# Tuning a nanobody against Pseudomonas MipA

The target is the Pseudomonas structural protein MipA, or possibly one domain of it. The site spans strands and adjoining loops, mixing charged and hydrophobic side chains.

Target sequence: MLRSLCLSLTSCCLFLPSDSVHAEDWRYSLRAGAASVPRYSGSDERVVAPLLDGEIVSPYGFFLDSEKGLGWAFDEDDFGLSVYIGASDTRKDRKTGFKGSDDLNGMGSIKSRPVLGLDGTYHMGPIILGASYEHALEEDDEAHDTGSAWNRLKLSISAPFYEGDYGKVVGGLNSQFGDSNYMRTWYGVSAGQASRSQFRAYDTKGGLVSRGADLTWSLPINDHWSVSTVLAVQYLGKEAADSPIVEQRMQTSVAGQVVYNF

Starting nanobody: QVQLVESGGGSVQAGGSLRLSCAASGSTSLINTMGWYRQAPGKQRELVAAIARSGRTKYADFVKGRFTISRDNAKNTVYLQMNSLKPEDTAVYYCKARASSFLNWKLVWDYWGQGTQVTVSS

Here is the predicted structure of the unmutated complex.
């Protein structure tokens, strides 16, 4: 759920190509920081979690990225496209480290599963249009009703609001949509879940997950280092907000990172 | 911050050739696309040629195979070989670099060189 809000963990990766491959043609970055996010989508509880992200990009557009996984990217002037295989977010049914909430006791945890992703952007002058689609594969999950394959779509529009001595600020609006399996996975309560938890059963349809807004600030420090901050708000759609697990309809996030580009 | 330094401009007779170079320094790992634009007196700046980090190229229609753009990623340098020059090619030629964080195309930075004069005499 919070993958699109820059919350992720990745192992440090120290692999570089050999001298027989032109290392200057490959791109590498590392990002470290922290985010304040809800403990799950719909929670009124907050957590401060560490962020550690990285990416490696070949000169031919193949990439390994901590958020998207393994994929291929293409960009030409104003148009960018990527396809990837990655992993979905999780939700714990008890407070565990930086995830989950004891409010969800009895719901069962949502495990990470393989996803197939497609992401596209288009620059119309200063306006940036975005679309992102993910298909999560079916998973045999002991936590009943969380194993069905699902689909989600995010559409966005963004524009720069400032560029100058204090960096660059880009603001955006988005709408997110999920099919019925997506909505049941993240916001539904099955009869089994209701019998084991404090929540009443709740079925839902596919549709609008949320509408949101975000601001991203980025400031280059020198040739390698920069800092970045993201503020994000998501207002859950009615089908999601009516779920008994949703304690708060307005979901807010703040993230800050220091970025190193090799 | 990316700095672009152009060289190779000058005067030449119609039908002649020139080779422009543009070397980038600074935050060069973030550069995705480099290219050349030109601006003749009284006209708007227009694309001549662009090249992606992958080597993929794009040319303006008026180039018609007369110009070739190339790129050396290790040196962060882009070249424009201009052959069969015509008097209407007379302009100030500007190098451009577009930089962004990888896969985050919302945050782009455009950098421009100071320009180099190309004059083609008939």
């Amino acid at each position: 759920m919070l993958r699109s809000l820059c919350l992720s963990l990745t192992s440090c990766c120290l692999f570089l190509p050999s001298d027989s491959v032109h290392a200057e043609d490959w791109r590498y970055s590392l990002r470290a920081g922290a985010a304040s996010v809800p403990r799950y989508s719909g929670s009124d509880e907050r957590v401060v979690a560490p962020l550690l992200d990285g990416e490696i990009v070949s000169p031919y557009g193949f990439f390994l990225d901590s958020e998207k996984g393994l994929g291929w990217a293409f960009d030409e002037d104003d148009f960018g496209l990527s396809v990837y295989i990655g992993a979905s977010d999780t939700r714990k049914d008890r407070k565990t480290g930086f995830k989950g909430s004891d409010d969800l006791n009895g719901m069962g945890s949502i495990k990470s599963r393989p996803v197939l992703g497609l992401d596209g952007t288009y620059h119309m002058g200063p306006i940036i249009l975005g679309a992102s689609y993910e298909h999560a594969l079916e998973e045999d999950d002991e936590a009943h009703d969380t194993g069905s394959a699902w689909n989600r779509l995010k559409l966005s529009i963004s524009a720069p609001f400032y560029e100058g001595d204090y960096g660059k600020v880009v603001g955006g609006l988005n709408s997110q949509f999920g099919d019925s399996n997506y909505m049941r996975t993240w916001y539904g309560v099955s009869a089994g879940q209701a019998s084991r938890s404090q929540f009443r059963a709740y079925d839902t349809k596919g549709g609008l997950v949320s509408r949101g807004a975000d601001l991203t600030w980025s400031l280059p420090i020198n040739d390698h280092w920069s800092v970045s901050t993201v503020l994000a708000v998501q207002y859950l759609g009615k089908e999601a907000a009516d779920s008994p697990i949703v304690e708060q309809r307005m979901q807010t996030s703040v993230a800050g990172q220091v970025v190193y580009n090799f | 911050q990316v700095q672009l330094v152009e060289s190779g401009g000058g005067s030449v007779q119609a039908g002649g050739s020139l080779r422009l170079s543009c070397a980038a320094s600074g935050s060069t790992s973030l550069i995705n696309t480099m290219g050349w634009y030109r601006q003749a007196p009284g006209k708007q700046r227009e694309l001549v040629a662009a090249i992606a980090r992958s080597g993929r190229t794009k040319y303006a229609d008026f180039v018609k195979g007369r110009f070739t753009i190339s790129r050396d990623n290790a040196k962060n340098t882009v070249y424009l070989q201009m052959n069969s020059l015509k008097p209407e090619d007379t302009a100030v030629y500007y190098c451009k670099a577009r930089a962004s964080s990888f896969l985050n195309w919302k945050l782009v930075w455009d950098y421009w060189g100071q320009g180099t004069q190309v004059t083609v005499s008939s």

All structures and binding outcomes here come from computation, not from experiment. Numbering is sequential along each chain, and mutations are always the binder's. Each trial modifies the incumbent, the best design so far, and is compared with it.

## N32->S + S54->N + R98->H

What happens when all three CDRs change together? The variant is expected to be a much weaker binder. It has no reliable pose, so its contacts are unknown. In the incumbent, N32 hydrogen-bonds to target R27, S54 grazes target P59, and R98 forms a salt bridge with target D78. Histidine, mostly uncharged, is probably a poor substitute there.

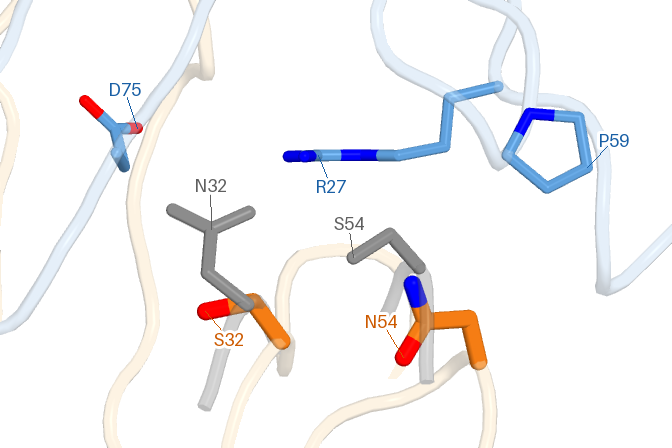
S54->N and N32->S near target R27, P59 and D75, with old side chains gray, new ones orange and target residues blue. Here and below, any dashes link polar atoms that lie close in one sampled model; some don't hold up in repeat predictions, and the text doesn't count them.

## F102->V + V108->L

Can CDR3 trade one hydrophobic shape for another? Weaker binding is expected. F102 packs against target R27, E55, V57 and F63, whereas valine only brushes target A73. L108 preserves valine's contacts with target H123 and K168, so the missing ring is the likelier cause.

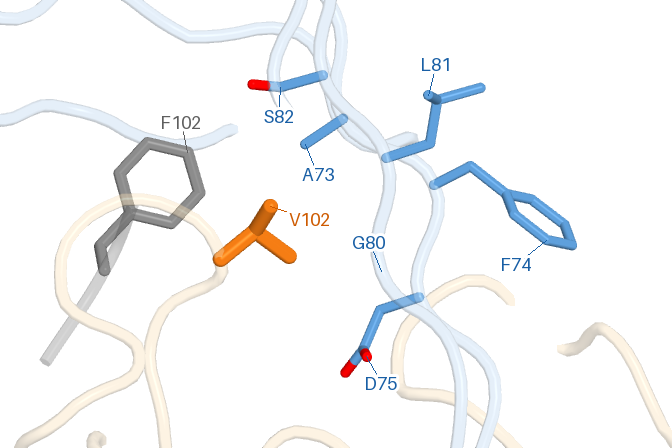
F102->V near target A73, F74 and D75, with the old binder laid onto the new pose.

## G26->W + S27->H

How do rings fare in CDR1? This is expected to be a weaker binder. W26 gains packing on target N222 and D223, while H27, like serine, makes only glancing contact. Elsewhere, R53 loses packing on target R27, and L107 on target V170 and S218, perhaps outweighing the gain.

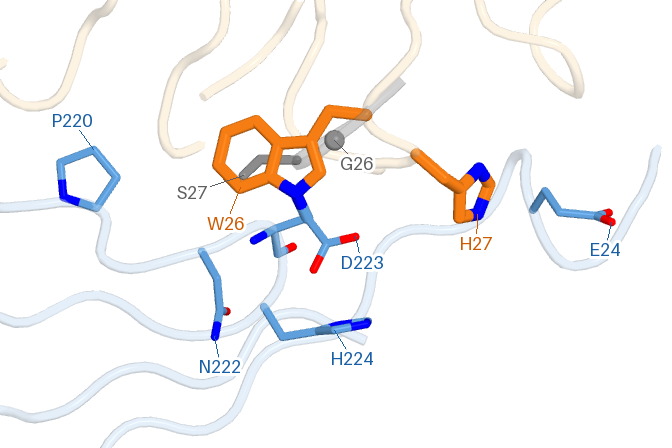
G26->W and S27->H near target E24, N222 and D223.

## K58->Y + L107->A

What about tyrosine in CDR2 and alanine in CDR3? The prediction is weaker binding. Y58 gives up lysine's salt bridge to target D77. Leucine lies against target K168, V170, T216 and S218, but alanine scarcely reaches S218. Either loss could matter.

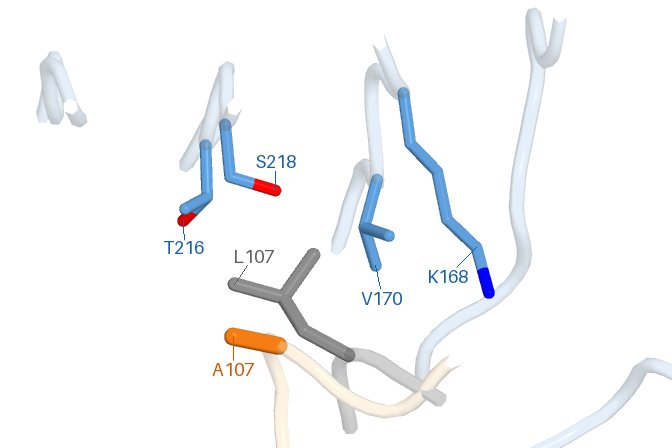
L107->A near target K168, V170, T216 and S218.

## S101->L + K106->R + L107->V

What does reworking CDR3 do? The variant is expected to be a stronger binder and becomes the incumbent. L101 lightly meets target S226 and N261, where serine had no lasting contact. R106 keeps the salt bridge to target D214 and adds hydrogen bonds to target S158 and T216. V107 retains packing only on target V170. The credit cannot be divided.

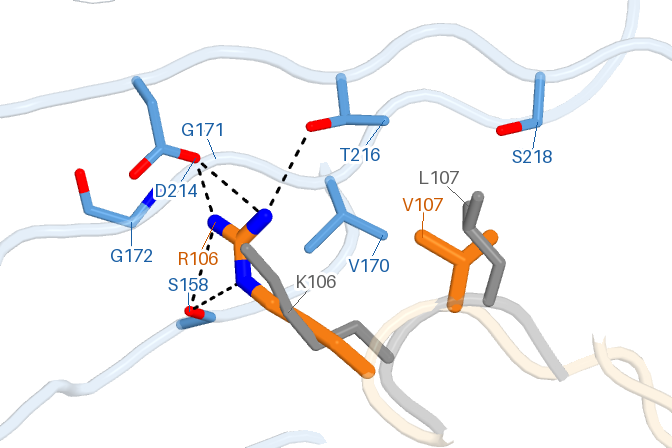
K106->R and L107->V near target S158, V170, D214 and T216.

## L30->D + R56->V

Does adding an acid and removing a base matter? Expected binding is about unchanged, and the incumbent stays. D30 replaces leucine's light contacts with a hydrogen bond to target N261. V56 packs on target F74 as arginine does, suggesting that this contact needs no charge.

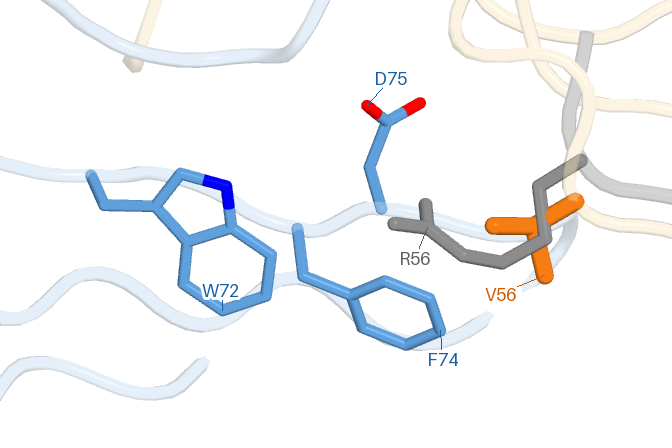
R56->V near target W72, F74 and D75.

## R98->S + F102->M

How do serine and methionine serve in CDR3? A much weaker binder is expected. S98 loses arginine's salt bridge to target D78 and its hydrogen bond to the backbone of target D77. M102 still packs, but on target R27 and V57 instead of S29 and E55. The lost charge pair plausibly contributes.

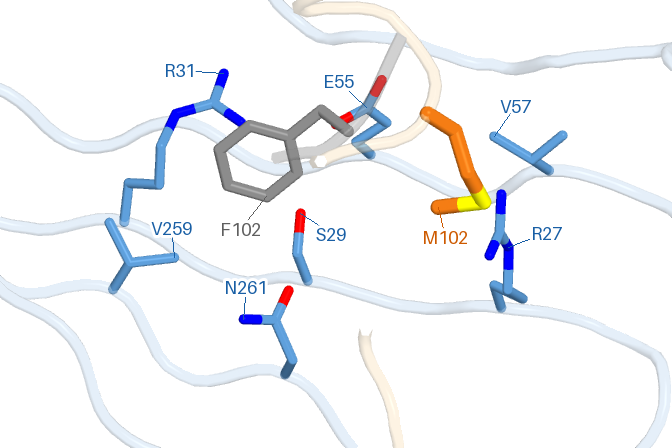
F102->M near target R27, S29, E55 and V57.

## S29->L + R53->W

What do greasier side chains bring to CDR1 and CDR2? Predicted binding holds level, so neither is kept. W53 removes a positive charge beside target R27 and packs on target D25, R27 and P59. L29 trades a hydrogen bond to target D223's backbone for packing on target P220. V108 loses packing on target H123, possibly offsetting the gains.

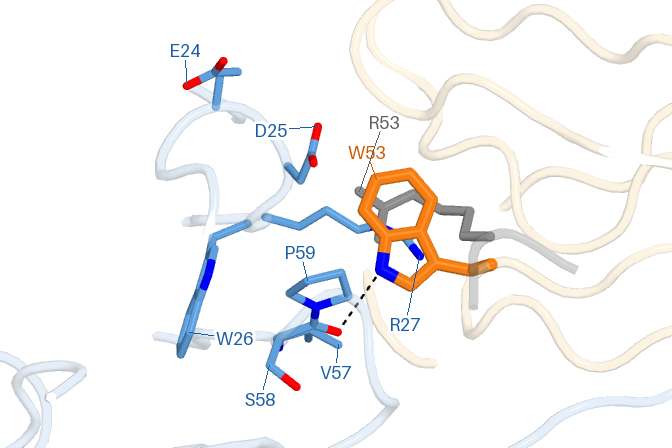
R53->W near target D25, R27 and P59.

## G26->N + S27->H

How does histidine fare beside asparagine? The variant is expected to bind about as well, and the incumbent stays. N26, like glycine, just skims target D223. H27 keeps serine's hydrogen bond to target N222's backbone and adds packing on target P220, I221 and N222. These contacts don't explain the flat result.

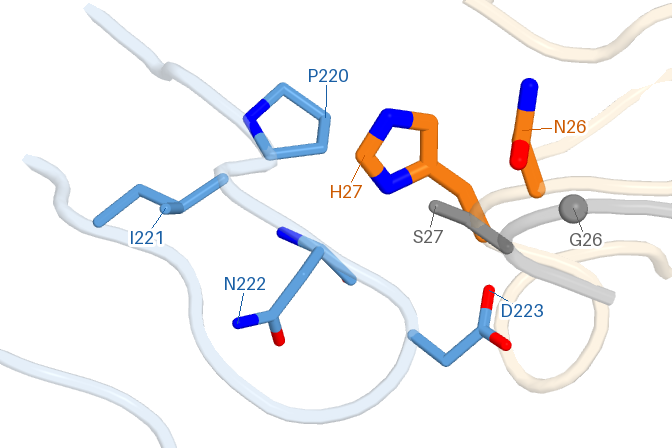
S27->H and G26->N near target P220, N222 and D223.

## R106->K

What if lysine returns? No real change in binding is expected, so arginine stays. Lysine keeps the salt bridge to target D214 and packing on target V170, but drops the hydrogen bonds to target S158 and T216. The earlier CDR3 gain therefore probably owes more to L101 or V107.

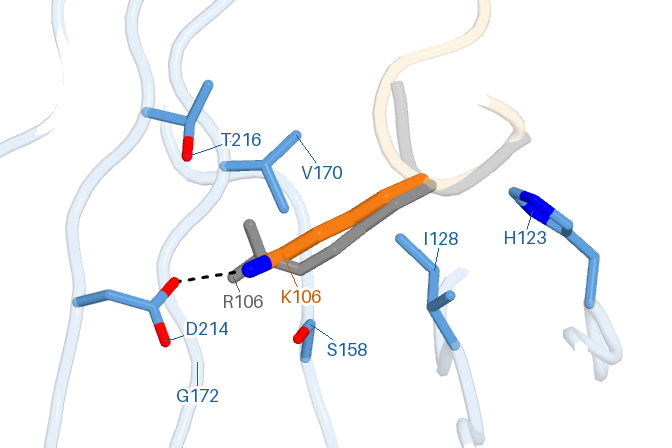
R106->K near target S158, V170, D214 and T216.

## L103->N

Can a polar side chain of similar size replace leucine? This is expected to be a weaker binder. Asparagine hydrogen-bonds to target R27 but abandons packing on target E55, V57 and F63. As the only mutation, it suggests that this patch favors nonpolar cover.

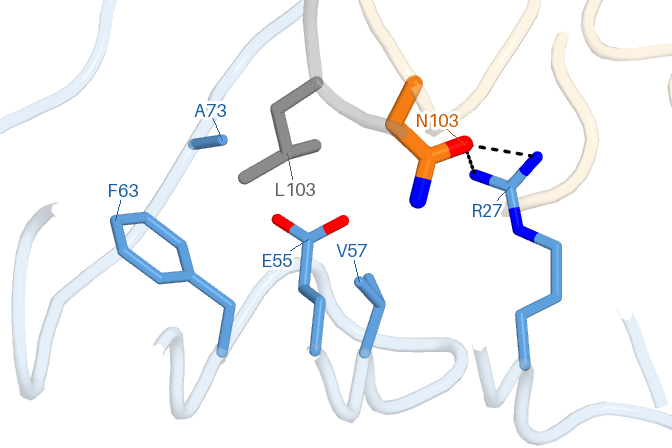
L103->N near target R27, E55, V57 and F63.

## R56->Y

How does an aromatic ring suit this CDR2 position? A stronger binder is expected, and it becomes the incumbent. Tyrosine keeps arginine's packing on target F74 and extends it to target E76. Its broad face probably covers this surface better than arginine or valine.

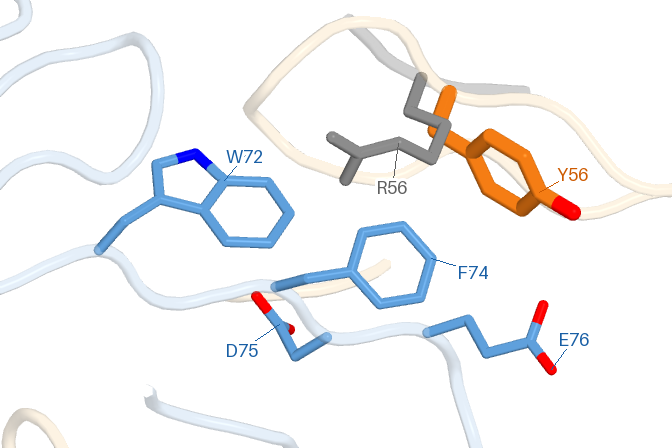
R56->Y near target F74 and E76.

## G26->E + K96->L + L101->E

What follows from making the binder more negative? Binding is expected to be much weaker. None of the new residues holds a lasting contact. Gone are K96's salt bridge to target D77, L101's light touch on target S226, V259 and N261, and G26's on target D223. The site's acidic loops may disfavor the charge shift.

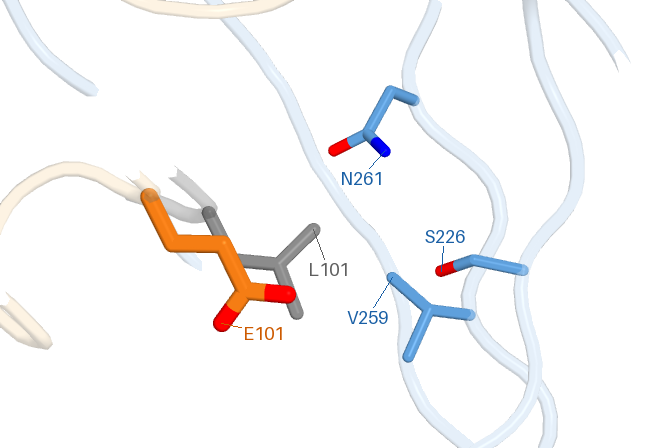
L101->E near target S226, V259 and N261.

## K58->G + F102->I + V108->G

What do two glycines and an isoleucine do? The variant is expected to be a far weaker binder, with no trustworthy pose. In the incumbent, F102 packs on target R27, Y28, S29 and E55, V108 rests on target H123, and K58 grazes target E76. Lost packing and a floppier backbone are plausible causes.

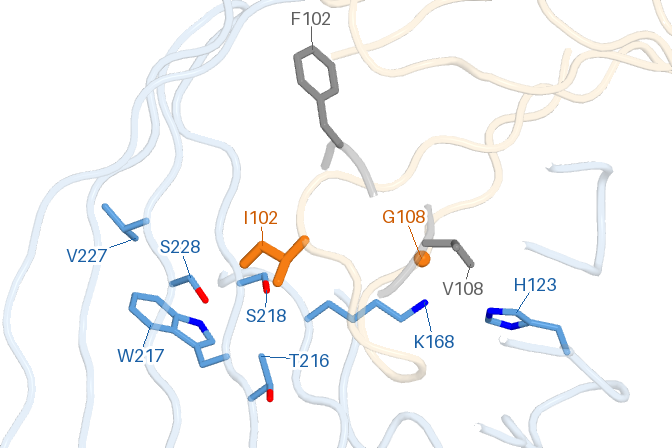
F102->I and V108->G near target H123, K168 and S218, with the variant laid onto the earlier design's pose.

## S27->H + R106->P

How does histidine fare with proline in CDR3? This pair is expected to make a stronger binder and is carried forward. H27 packs on target N222, D223 and H224 and hydrogen-bonds to that loop's backbone, where serine bonds only to D223. P106 packs on target T216, giving up arginine's hydrogen bonds and its salt bridge to target D214. Proline may stiffen CDR3 usefully. Since H27 brought no gain in its other pairings, it cannot take sole credit.

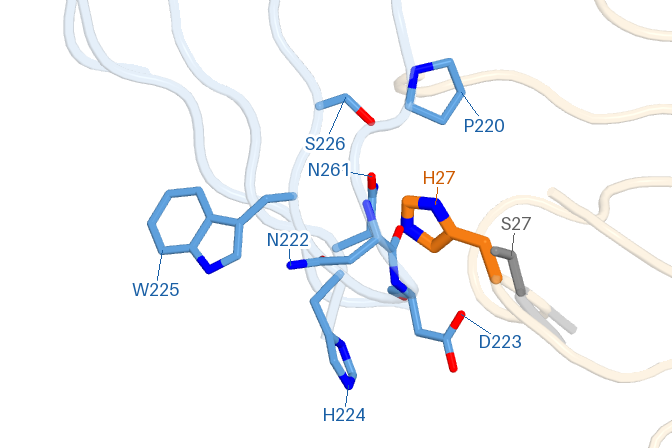
S27->H near target N222, D223 and H224.

## L30->Q + R53->Y + F102->H

What about glutamine and two polar rings? Expect a weaker binder. Q30 swaps packing for hydrogen bonds to target S226 and N261, and Y53 extends packing from target R27 to D25 and P59. However, F102 covers target S29, L30, R31, G54, E55 and V259, whereas histidine keeps only R31. S100 and L101 also lose backbone hydrogen bonds to target R27, suggesting that CDR3 sits less well.

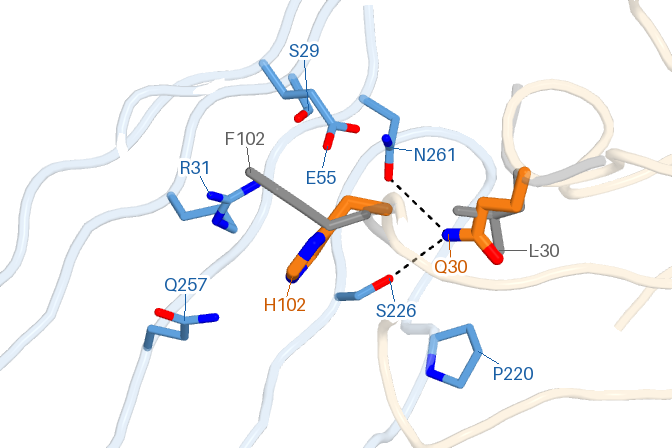
F102->H and L30->Q near target R31, E55, S226 and N261.

## What MipA wants from a binder

The best design carries S27->H + R56->Y + S101->L + K106->P + L107->V. It has a confidently modelled interface and is expected to be a much stronger binder than the start.

Final nanobody: QVQLVESGGGSVQAGGSLRLSCAASGHTSLINTMGWYRQAPGKQRELVAAIARSGYTKYADFVKGRFTISRDNAKNTVYLQMNSLKPEDTAVYYCKARASLFLNWPVVWDYWGQGTQVTVSS

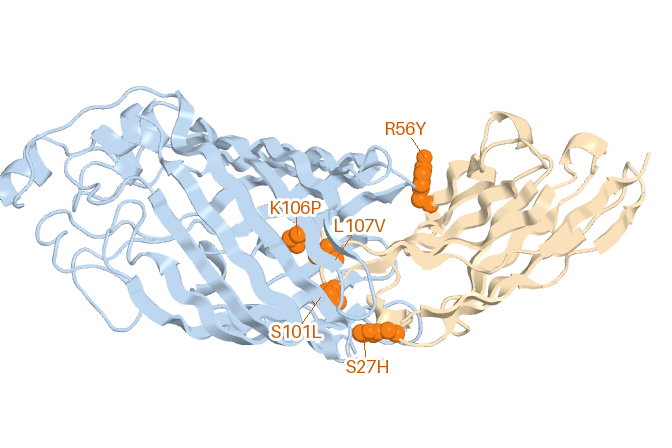
The final complex, with the target pale blue, the binder pale orange and side chains that differ from the start as orange spheres.

The predictions favor a hydrophobic CDR3 on the target's strands: L101 on target S226 and V259, F102 near target R31 and E55, L103 on target V57 and F63, and V107, V108 and W109 around target K168. At the loops, they favor positive K96 and R98 facing target D77 and D78, and an aromatic residue at binder position 56 against target F74. H27 and P106 are favored as a pair, and the salt bridge to target D214 appears dispensable.

The predictions argue against making L103 polar, replacing F102, or removing the charge at K96 or R98, although among these only L103 was changed alone. Extra contacts do not by themselves mean stronger predicted binding.